# A nanobody against a Nocardioides fibronectin type III domain-containing protein

The starting design was a nanobody that sat across the beta strands of a fibronectin type III domain-containing protein from Nocardioides, using all three CDR loops and part of its framework. The structures and the shifts in binding were all computed, and none was checked by experiment.

Target sequence: MNSLKKAALGAGVTLMAAGGSLFAVPAAHAAPAPVGSVVANRTEPGVCTVRWTYGPTDVFFDLKETDLYTGEVRNAVYAGTVRRAVFTFRNGTHRFRYAVRVSKGGEVSTWKSDICEKA

Starting nanobody: QVQLVESGGGLVQPGGSLRLSCVDSRSISSIIQANWYRQAPGKERELVAALAPGGGTRYADSVKGRFTISRDNAKNTVYLQMRDLKPEDTAVYYCNLITRYDTRPGPWGQGTQVTVSS

Co-folded model of the target and the binder:
């Protein structure tokens, strides 16, 4: 018949896969985990302070400010040791959304965001 | 109030090179990140390069392999070495220095114009 029969390798031992390396599947997970939380507060007139939580520091963070009245966007990038950013703006009656994502090795996480409100 | 001064722009032909400089009058020891941005007419300002305290770098895909960000702590100066310039690199270039006391992405200076044209 066919030559499809092959010696049964102890499947749980696929070496094996888990241990035998017969099929050591490379980790396919390139995207970094997203930030834990994002909090944006209007800390004084014309000022939003944005804070986020994240463990690793060997990353960069992308920040995106969106003016919810005009649709204008302002982008910034911070080193992986930064957990706080301050944004100033001239219109104190506009509302702003601040989104943060993680960048590492050419891959990006999903965004997390908050709307900057008075506390 | 600190003002960032960008310099080194100019008119070059495609394939040419320029080195941009960015000087901040404050103490270099407070700088934790250096960035270069650019803005072409009618476009949003975009990140070109970032340099983290540990030496990690990030580049826009369009400039990888052609641009290099660096700093000279003794001169309180950040550089952007640009090689193999292309017409699409034409823009005003701005630097941004982030300190442990001030993480704002602006205010922006006047920038330095780079024009790549035959």
């Amino acid at each position: 018949m066919n030559s499809l029969k092959k010696a049964a390798l102890g499947a749980g031992v696929t070496l094996m896969a888990a241990g035998g390396s017969l099929f050591a599947v490379p980790a396919a997970h390139a995207a970094p985990a997203p930030v834990g939380s994002v909090v944006a507060n209007r800390t004084e007139p014309g000022v939003c302070t944005v804070r986020w939580t994240y463990g690793p520091t060997d990353v960069f963070f992308d920040l995106k400010e969106t003016d919810l009245y005009t649709g204008e966007v302002r982008n910034a990038v911070y080193a992986g040791t930064v957990r706080r950013a301050v944004f100033t703006f001239r219109n104190g009656t506009h509302r702003f959304r601040y989104a943060v994502r993680v960048s590492k090795g050419g891959e990006v996480s999903t965004w997390k965001s908050d709307i900057c409100e008075k506390a | 109030q600190v003002q960032l001064v960008e310099s080194g722009g100019g008119l070059v032909q495609p394939g040419g090179s320029l080195r941009l400089s960015c000087v901040d009058s404050r103490s270099i020891s407070s700088i934790i990140q250096a960035n270069w941005y650019r803005q072409a007419p009618g476009k949003e300002r975009e990140l070109v390069a970032a340099l983290a305290p540990g030496g990690g770098t990030r580049y826009a895909d369009s400039v990888k392999g052609r641009f290099t960000i660096s700093r000279d702590n003794a001169k309180n100066t950040v550089y952007l070495q640009m090689r193999d310039l292309k017409p699409e690199d034409t823009a005003v270039y701005y630097c941004n220095l982030i300190t442990r006391y001030d993480t704002r992405p602006g205010p922006w200076g006047q920038g330095t114009q780079v024009t790549v044209s035959s």

Numbering ran sequentially along each chain, without an antibody scheme. In the middle of the interface, the binder's Gln33, Asn35 and Tyr37 hydrogen-bonded to the backbone of target Val77. On one side, CDR2 residues Ala50, Ala52 and Arg58 gathered around target Phe60, with the arginine also forming a salt bridge to target Asp62. On the other, CDR3 lay against target Ala76, Tyr78, Val86 and Phe87. Each variant mutated the best nanobody so far, which we will call the parent.

## Val32 and Ile105

Valine in place of Ile32, with isoleucine in place of Pro105, left predicted binding about the same. In CDR3, the proline had rested on target Ala76 and Phe87. Isoleucine kept Ala76 and exchanged Phe87 for Tyr78, apparently an even trade. The parent stayed.

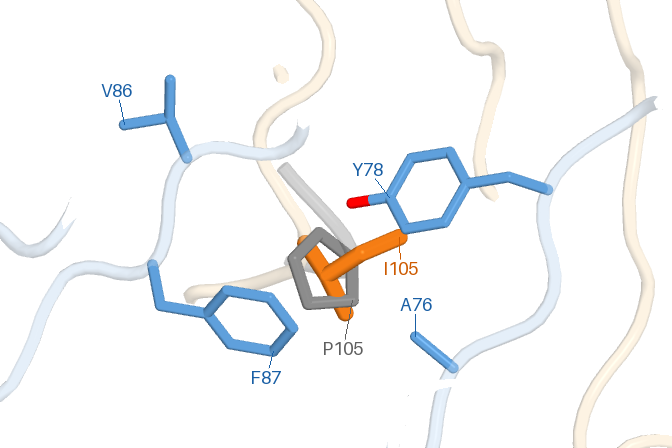
Isoleucine (orange) in place of Pro105 (gray), with target Ala76, Tyr78, Val86 and Phe87 in blue. Each close-up shows one of several predicted models, with close polar atoms joined by dashes; the text goes by what most predictions agree on, which may be fewer bonds.

## Val32

On its own, valine in place of Ile32 was computed to be neutral and was not kept. This CDR1 isoleucine had only grazed target Val82, so there was probably little to lose when the shorter valine made no lasting contact.

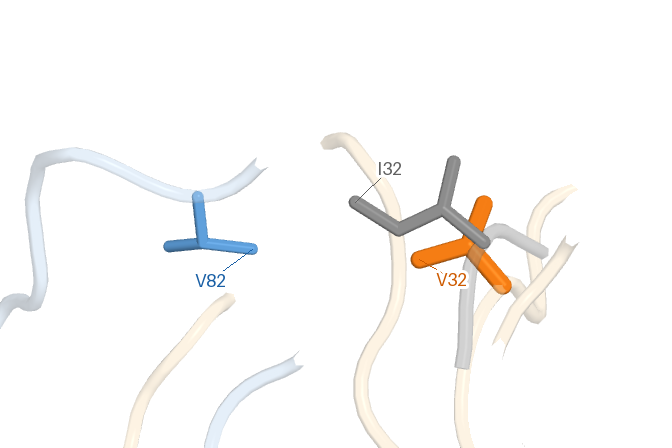
Valine in place of Ile32, with target Val82.

## Tyr58, Val98, Lys104 and Asp105

Tyrosine in place of Arg58, valine in place of Ile98, lysine in place of Arg104 and aspartate in place of Pro105 made a far poorer predicted binder. It could not be placed reliably on the target. Losing the charge that paired with target Asp62 may have hurt, as may bringing an acid toward target Phe87.

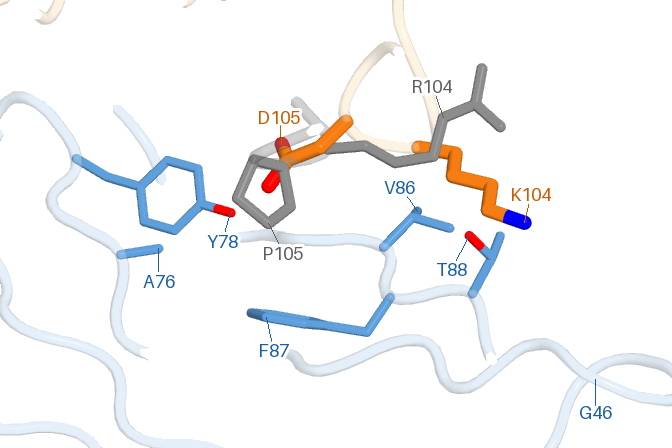
Aspartate in place of Pro105 and lysine in place of Arg104, overlaid on the parent's pose near target Val86 and Phe87.

## Arg52, Leu57, Trp58 and Lys104

Arginine in place of Ala52, leucine in place of Thr57, tryptophan in place of Arg58 and lysine in place of Arg104 were computed to be strongly unfavorable. No dependable arrangement emerged. The small alanine had sat against target Phe60, where a long, charged arginine might not have fitted.

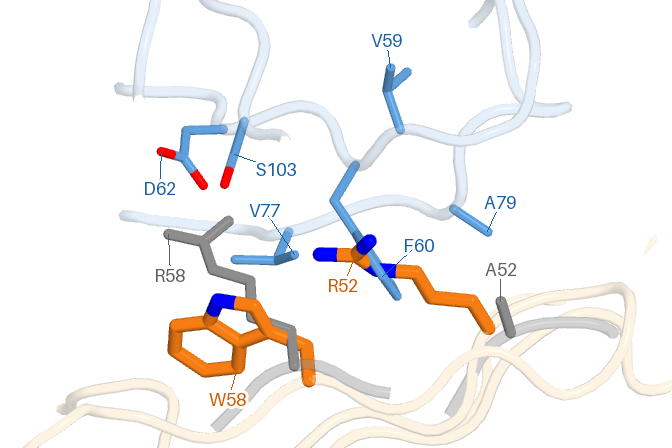
Tryptophan in place of Arg58 and arginine in place of Ala52, overlaid on the parent's pose near target Phe60 and Asp62.

## His56, Tyr58, Asn104 and Ala105

With histidine in place of Gly56, tyrosine in place of Arg58, asparagine in place of Arg104 and alanine in place of Pro105, the nanobody was a much poorer predicted binder. Its position was uncertain. The replaced side chains had met target Phe60, Asp62, Val86 and Phe87, so both flanks may have suffered.

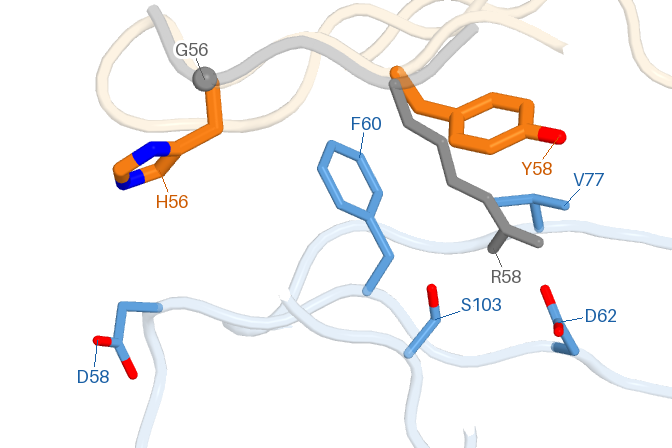
Tyrosine in place of Arg58 and histidine in place of Gly56, overlaid on the parent's pose near target Asp58, Phe60 and Asp62.

## Phe52, Leu53, Asn57 and Tyr103

Phenylalanine in place of Ala52, leucine in place of Pro53, asparagine in place of Thr57 and tyrosine in place of Thr103 gave a poorer predicted binder. The modelled complex was too doubtful to show why. The binder's Thr103 had hydrogen-bonded to the backbone of target Arg84, a bond that tyrosine's more distant hydroxyl could probably not reproduce.

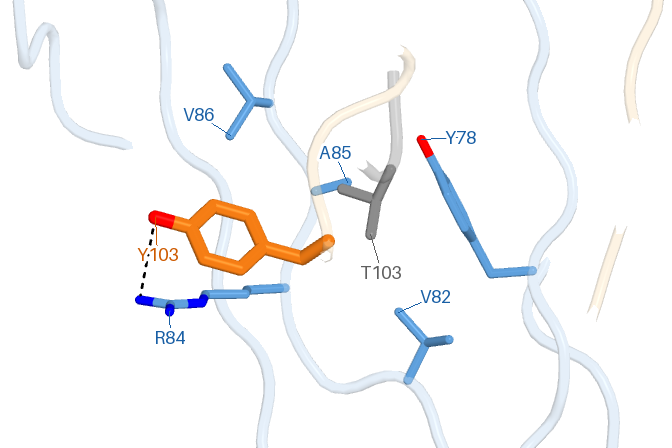
Tyrosine in place of Thr103, with target Tyr78, Arg84 and Val86.

## Lys35, Arg56, His58 and Leu98

Next came lysine in place of Asn35, arginine in place of Gly56, histidine in place of Arg58 and leucine in place of Ile98, a set computed to be highly unfavorable. There was no trustworthy structure to inspect. The mutations did remove side chains that had bonded to target Val77 and Asp62, plausibly weakening the middle and one flank together.

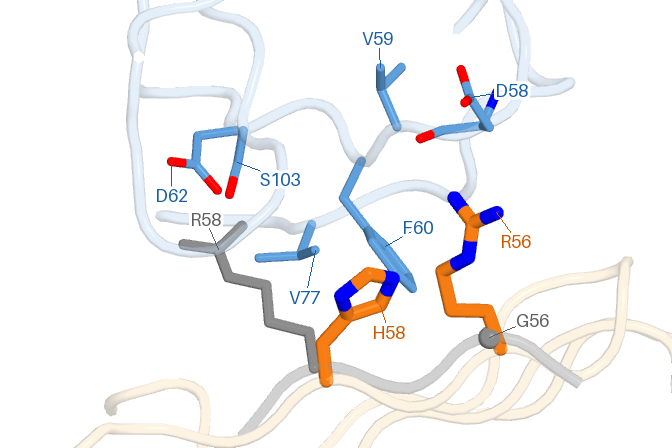
Histidine in place of Arg58 and arginine in place of Gly56, overlaid on the parent's pose near target Asp58, Phe60 and Asp62.

## Tyr33, Gln52, Thr58 and Thr98

A variant carrying tyrosine in place of Gln33, glutamine in place of Ala52 and threonine in place of both Arg58 and Ile98 was a far poorer predicted binder. How it sat remained unresolved. The binder's Gln33 had bonded to the backbone of target Val77 and Ala79. An amide, with its separate donor and acceptor, likely suited that strand better than a bulky ring.

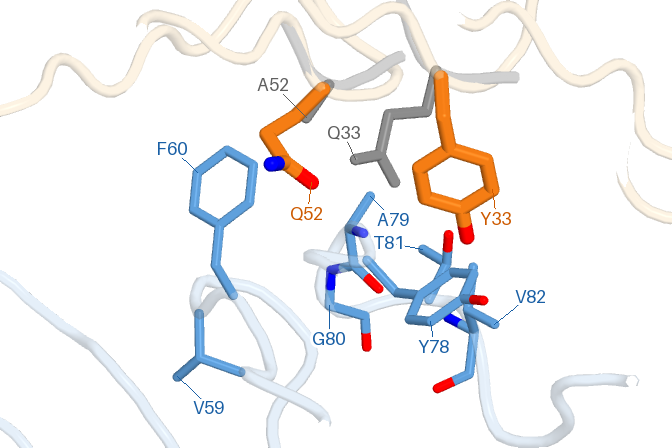
Tyrosine in place of Gln33 and glutamine in place of Ala52, overlaid on the parent's pose near target Phe60, Tyr78 and Ala79.

## Phe50, Val53, His56 and Asn58

Phenylalanine in place of Ala50, valine in place of Pro53, histidine in place of Gly56 and asparagine in place of Arg58 were together computed to be very unfavorable. Without a reliable complex, we can only suspect that the new ring crowded target Phe60, and that neutral asparagine was a weak partner for target Asp62. The starting design was still the parent.

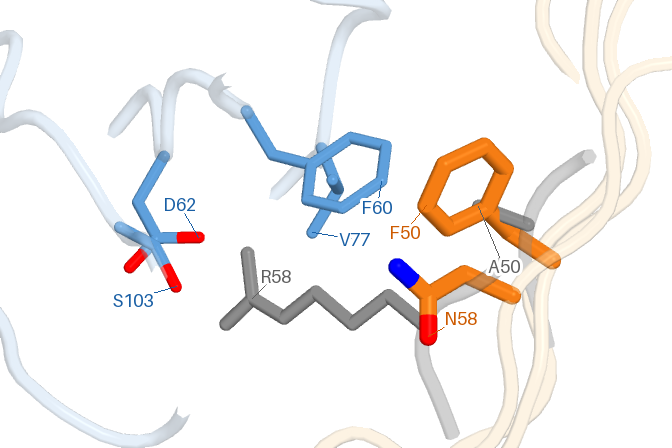
Asparagine in place of Arg58 and phenylalanine in place of Ala50, with target Phe60, Asp62 and Val77.

## Ser53 and Leu56

Serine in place of Pro53 and leucine in place of Gly56 produced a better predicted binder. Glycine had only brushed target Phe60, whereas leucine lay against target Asp58, Val59 and Phe60. Serine gave up the proline's faint contacts with target Ala79 and Thr81, and farther away the binder's Thr103 settled against target Tyr78. The leucine's added nonpolar surface seemed the likeliest explanation, although the mutations were not tested separately. Both were carried forward.

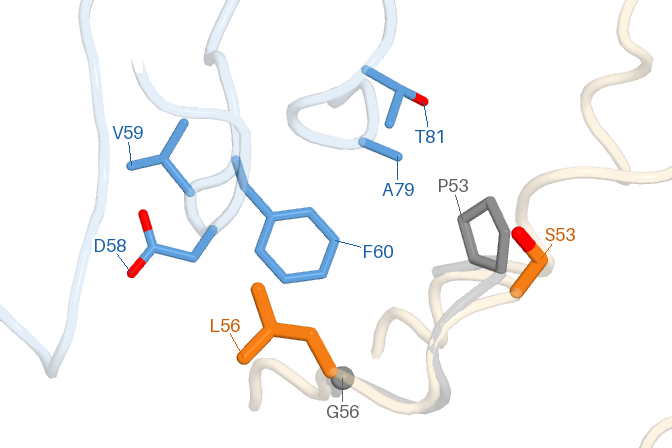
Leucine in place of Gly56 and serine in place of Pro53, with target Asp58, Val59, Phe60 and Ala79.

## Val56 and Pro57

Valine in place of Leu56, together with proline in place of Thr57, was computed to be strongly unfavorable. The shorter valine hardly reached target Phe60 and no longer met target Asp58 or Val59. Proline lost the threonine's light touch on that same ring and may also have strained CDR2.

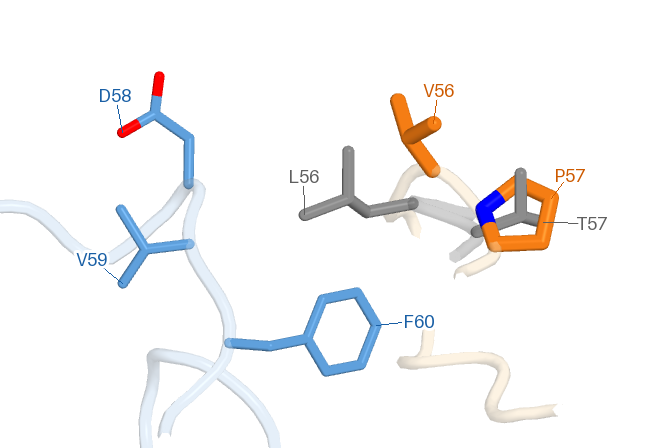
Valine in place of Leu56 and proline in place of Thr57, with target Asp58, Val59 and Phe60.

## Val33 and Ile56

Putting valine in place of Gln33 and isoleucine in place of Leu56 yielded a much poorer predicted binder, with no convincing placement. Valine's side chain could not have supplied the glutamine's hydrogen bonds to the target backbone. Isoleucine, branching closer to the main chain than leucine, may also have fitted target Phe60 less well.

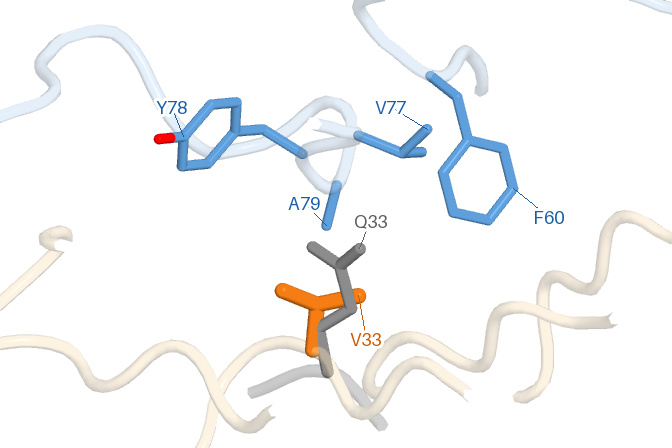
Valine in place of Gln33, with target Val77, Tyr78 and Ala79.

## Trp58 and Tyr104

Tryptophan in place of Arg58 and tyrosine in place of Arg104 were computed to be unfavorable. Tryptophan still leaned on target Phe60 but offered no salt bridge to target Asp62, while tyrosine only skimmed target Val86. The losses spread, as the binder's Tyr37 and Thr103 gave up their bonds to the target backbone and its Pro105 left target Phe87.

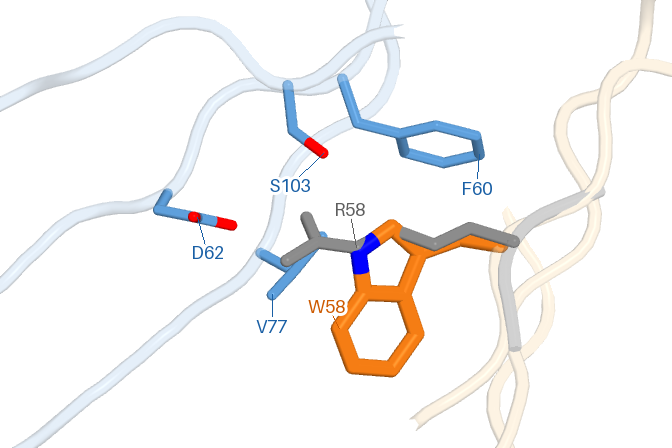
Tryptophan in place of Arg58, with target Phe60 and Asp62.

## Lys30, Thr32, Arg55 and Arg56

Lysine in place of Ser30, threonine in place of Ile32 and arginine in place of both Gly55 and Leu56 made a poorer predicted binder. Of the new residues, only Arg56 engaged the target steadily. It stayed against target Asp58 and Phe60 and bonded to the aspartate's backbone, but lost target Val59. The new hydrogen bond may not have repaid the cost of partly burying a charge.

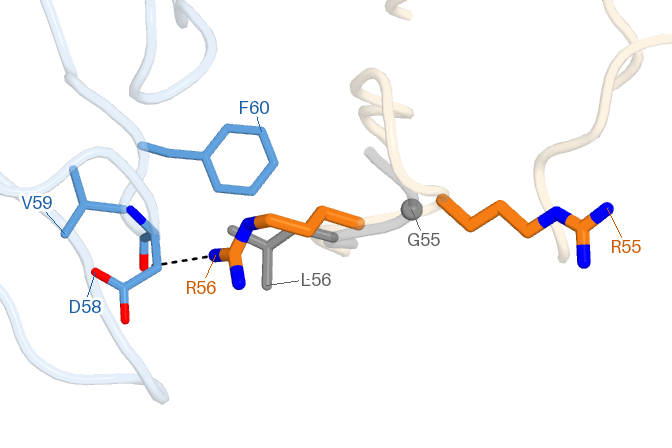
Arginine in place of both Leu56 and Gly55, with target Asp58, Val59 and Phe60.

## Tyr105

Tyrosine in place of Pro105 gave a far better predicted binder, and here a single mutation earned the credit. In the parent, proline had rested only on target Phe87. Tyrosine spread across target Arg74, Asn75, Ala76 and Phe87, and its hydroxyl bonded to the backbone of target Asn75. Its own backbone hydrogen-bonded to target Tyr78 and to the backbone of target Val86.

Recall that proline has no backbone NH to donate, so the gain plausibly came from the main chain as well as the ring. Elsewhere, the binder's Thr103 gained a backbone pairing with target Val86 while easing its packing on target Tyr78, and framework Glu44 bonded to target Asn75. This variant became the parent.

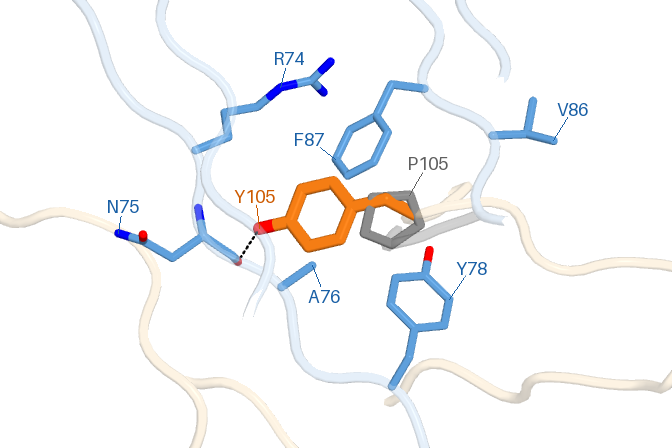
Tyrosine in place of Pro105, with target Arg74, Asn75, Ala76, Tyr78, Val86 and Phe87.

## Asn30, Gly56, Ser100 and Pro105

Asparagine in place of Ser30, glycine in place of Leu56, serine in place of Arg100 and proline in place of Tyr105 were computed to be highly unfavorable. Binder positions 30 and 100 had little or no contact before or after, so the two reversions were the likely cause. Glycine scarcely met target Phe60, and proline kept only target Phe87, with none of the tyrosine's hydrogen bonds.

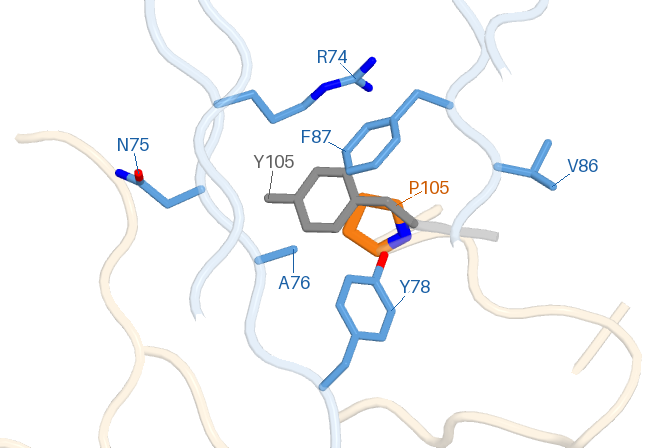
Proline in place of Tyr105, with target Asn75, Val86 and Phe87.

## Met101

Methionine in place of Tyr101 made no appreciable difference to predicted binding. Either residue only grazed target Arg84, suggesting that this CDR3 side chain contributed little. The tyrosine stayed.

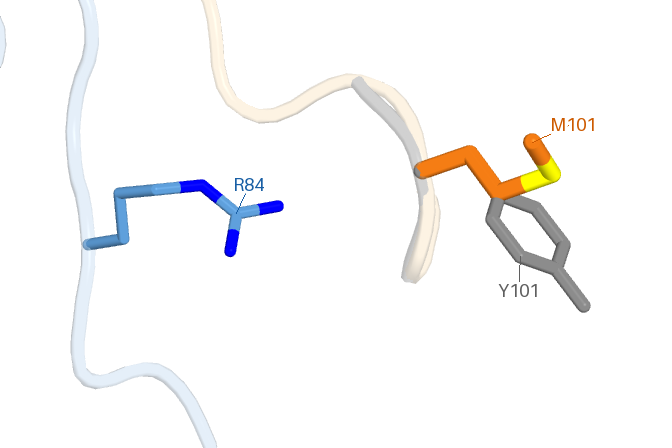
Methionine in place of Tyr101, with target Arg84.

## Asn30, Val32, Ser34 and Lys58

Asparagine in place of Ser30, valine in place of Ile32, serine in place of Ala34 and lysine in place of Arg58 were computed to be favorable. Lysine preserved the contact with target Phe60 and the salt bridge to target Asp62. It left target Val77 and added a hydrogen bond to target Ser103, while the binder's Glu44 lost its bond to target Asn75. The CDR1 mutations added no contacts, which pointed toward lysine, though they could have helped by shaping their loop. All four were carried forward.

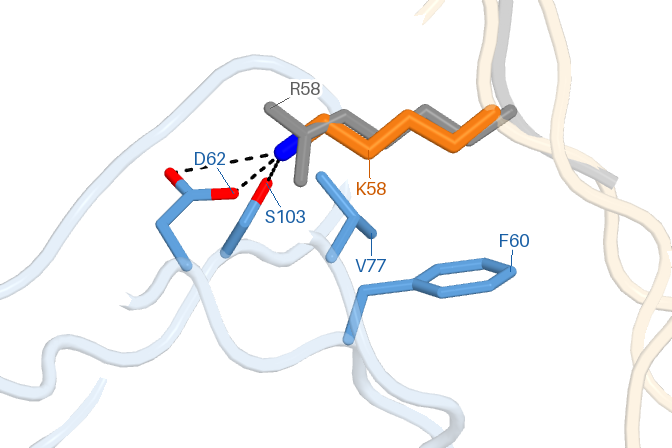
Lysine in place of Arg58, with target Phe60, Asp62, Val77 and Ser103.

## Pro105

Proline in place of Tyr105, this time alone, made a poorer predicted binder. The tyrosine's packing and hydrogen bonds gave way to glancing contacts with target Tyr78 and Val86. The binder's Tyr37 also let go of target Ala76 and Val77, and its Thr103 no longer paired with target Val86. Tyrosine thus seemed to steady the surrounding interface, and it was retained.

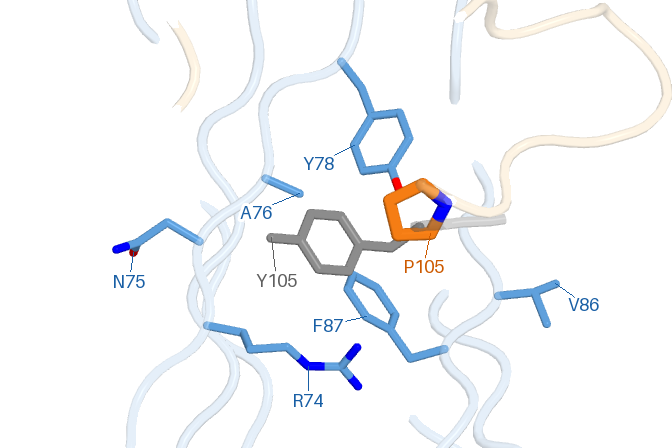
Proline in place of Tyr105, with target Ala76, Tyr78, Val86 and Phe87.

## The design with Asn30, Val32, Ser34, Ser53, Leu56, Lys58 and Tyr105

The best design carried these seven mutations. It was a far better predicted binder than the starting nanobody, and its interface was modelled with confidence.

Final nanobody: QVQLVESGGGLVQPGGSLRLSCVDSRSISNIVQSNWYRQAPGKERELVAALASGGLTKYADSVKGRFTISRDNAKNTVYLQMRDLKPEDTAVYYCNLITRYDTRYGPWGQGTQVTVSS

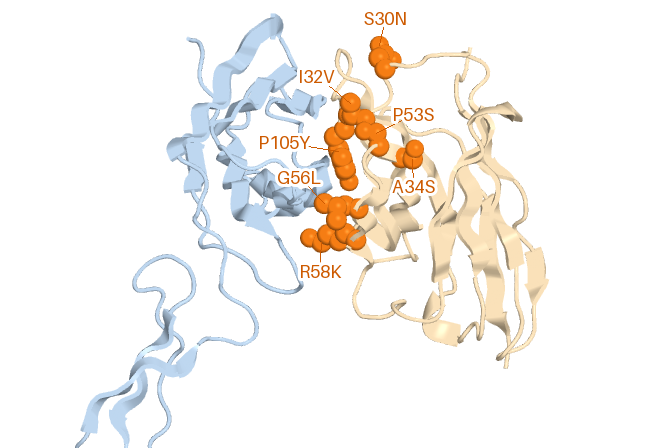
The whole final complex, with the target pale blue, the binder pale orange and the side chains that differ from the start as orange spheres.

So what did this target want? In the middle, the predictions favored side chains that could hydrogen-bond to its backbone at Val77 and Ala79, as the binder's Gln33 and Tyr37 did between them, with nonpolar support from binder Leu47 and Ile98. Around target Phe60, they favored small residues at binder positions 50 and 52, leucine at 56, and a positive charge at 58 to meet target Asp62, although these preferences all came from combined mutations. The clearest preference was for tyrosine at binder position 105, which covered target Ala76 and Phe87 and joined binder Thr103 in pairing with the backbone of target Val86, beside the packing of binder Arg104.

The predictions argued against proline at binder position 105 and, less directly, against bulk at 50 or 52, a shorter, beta-branched or charged residue at 56, and losing the amide at 33 or the charge at 58.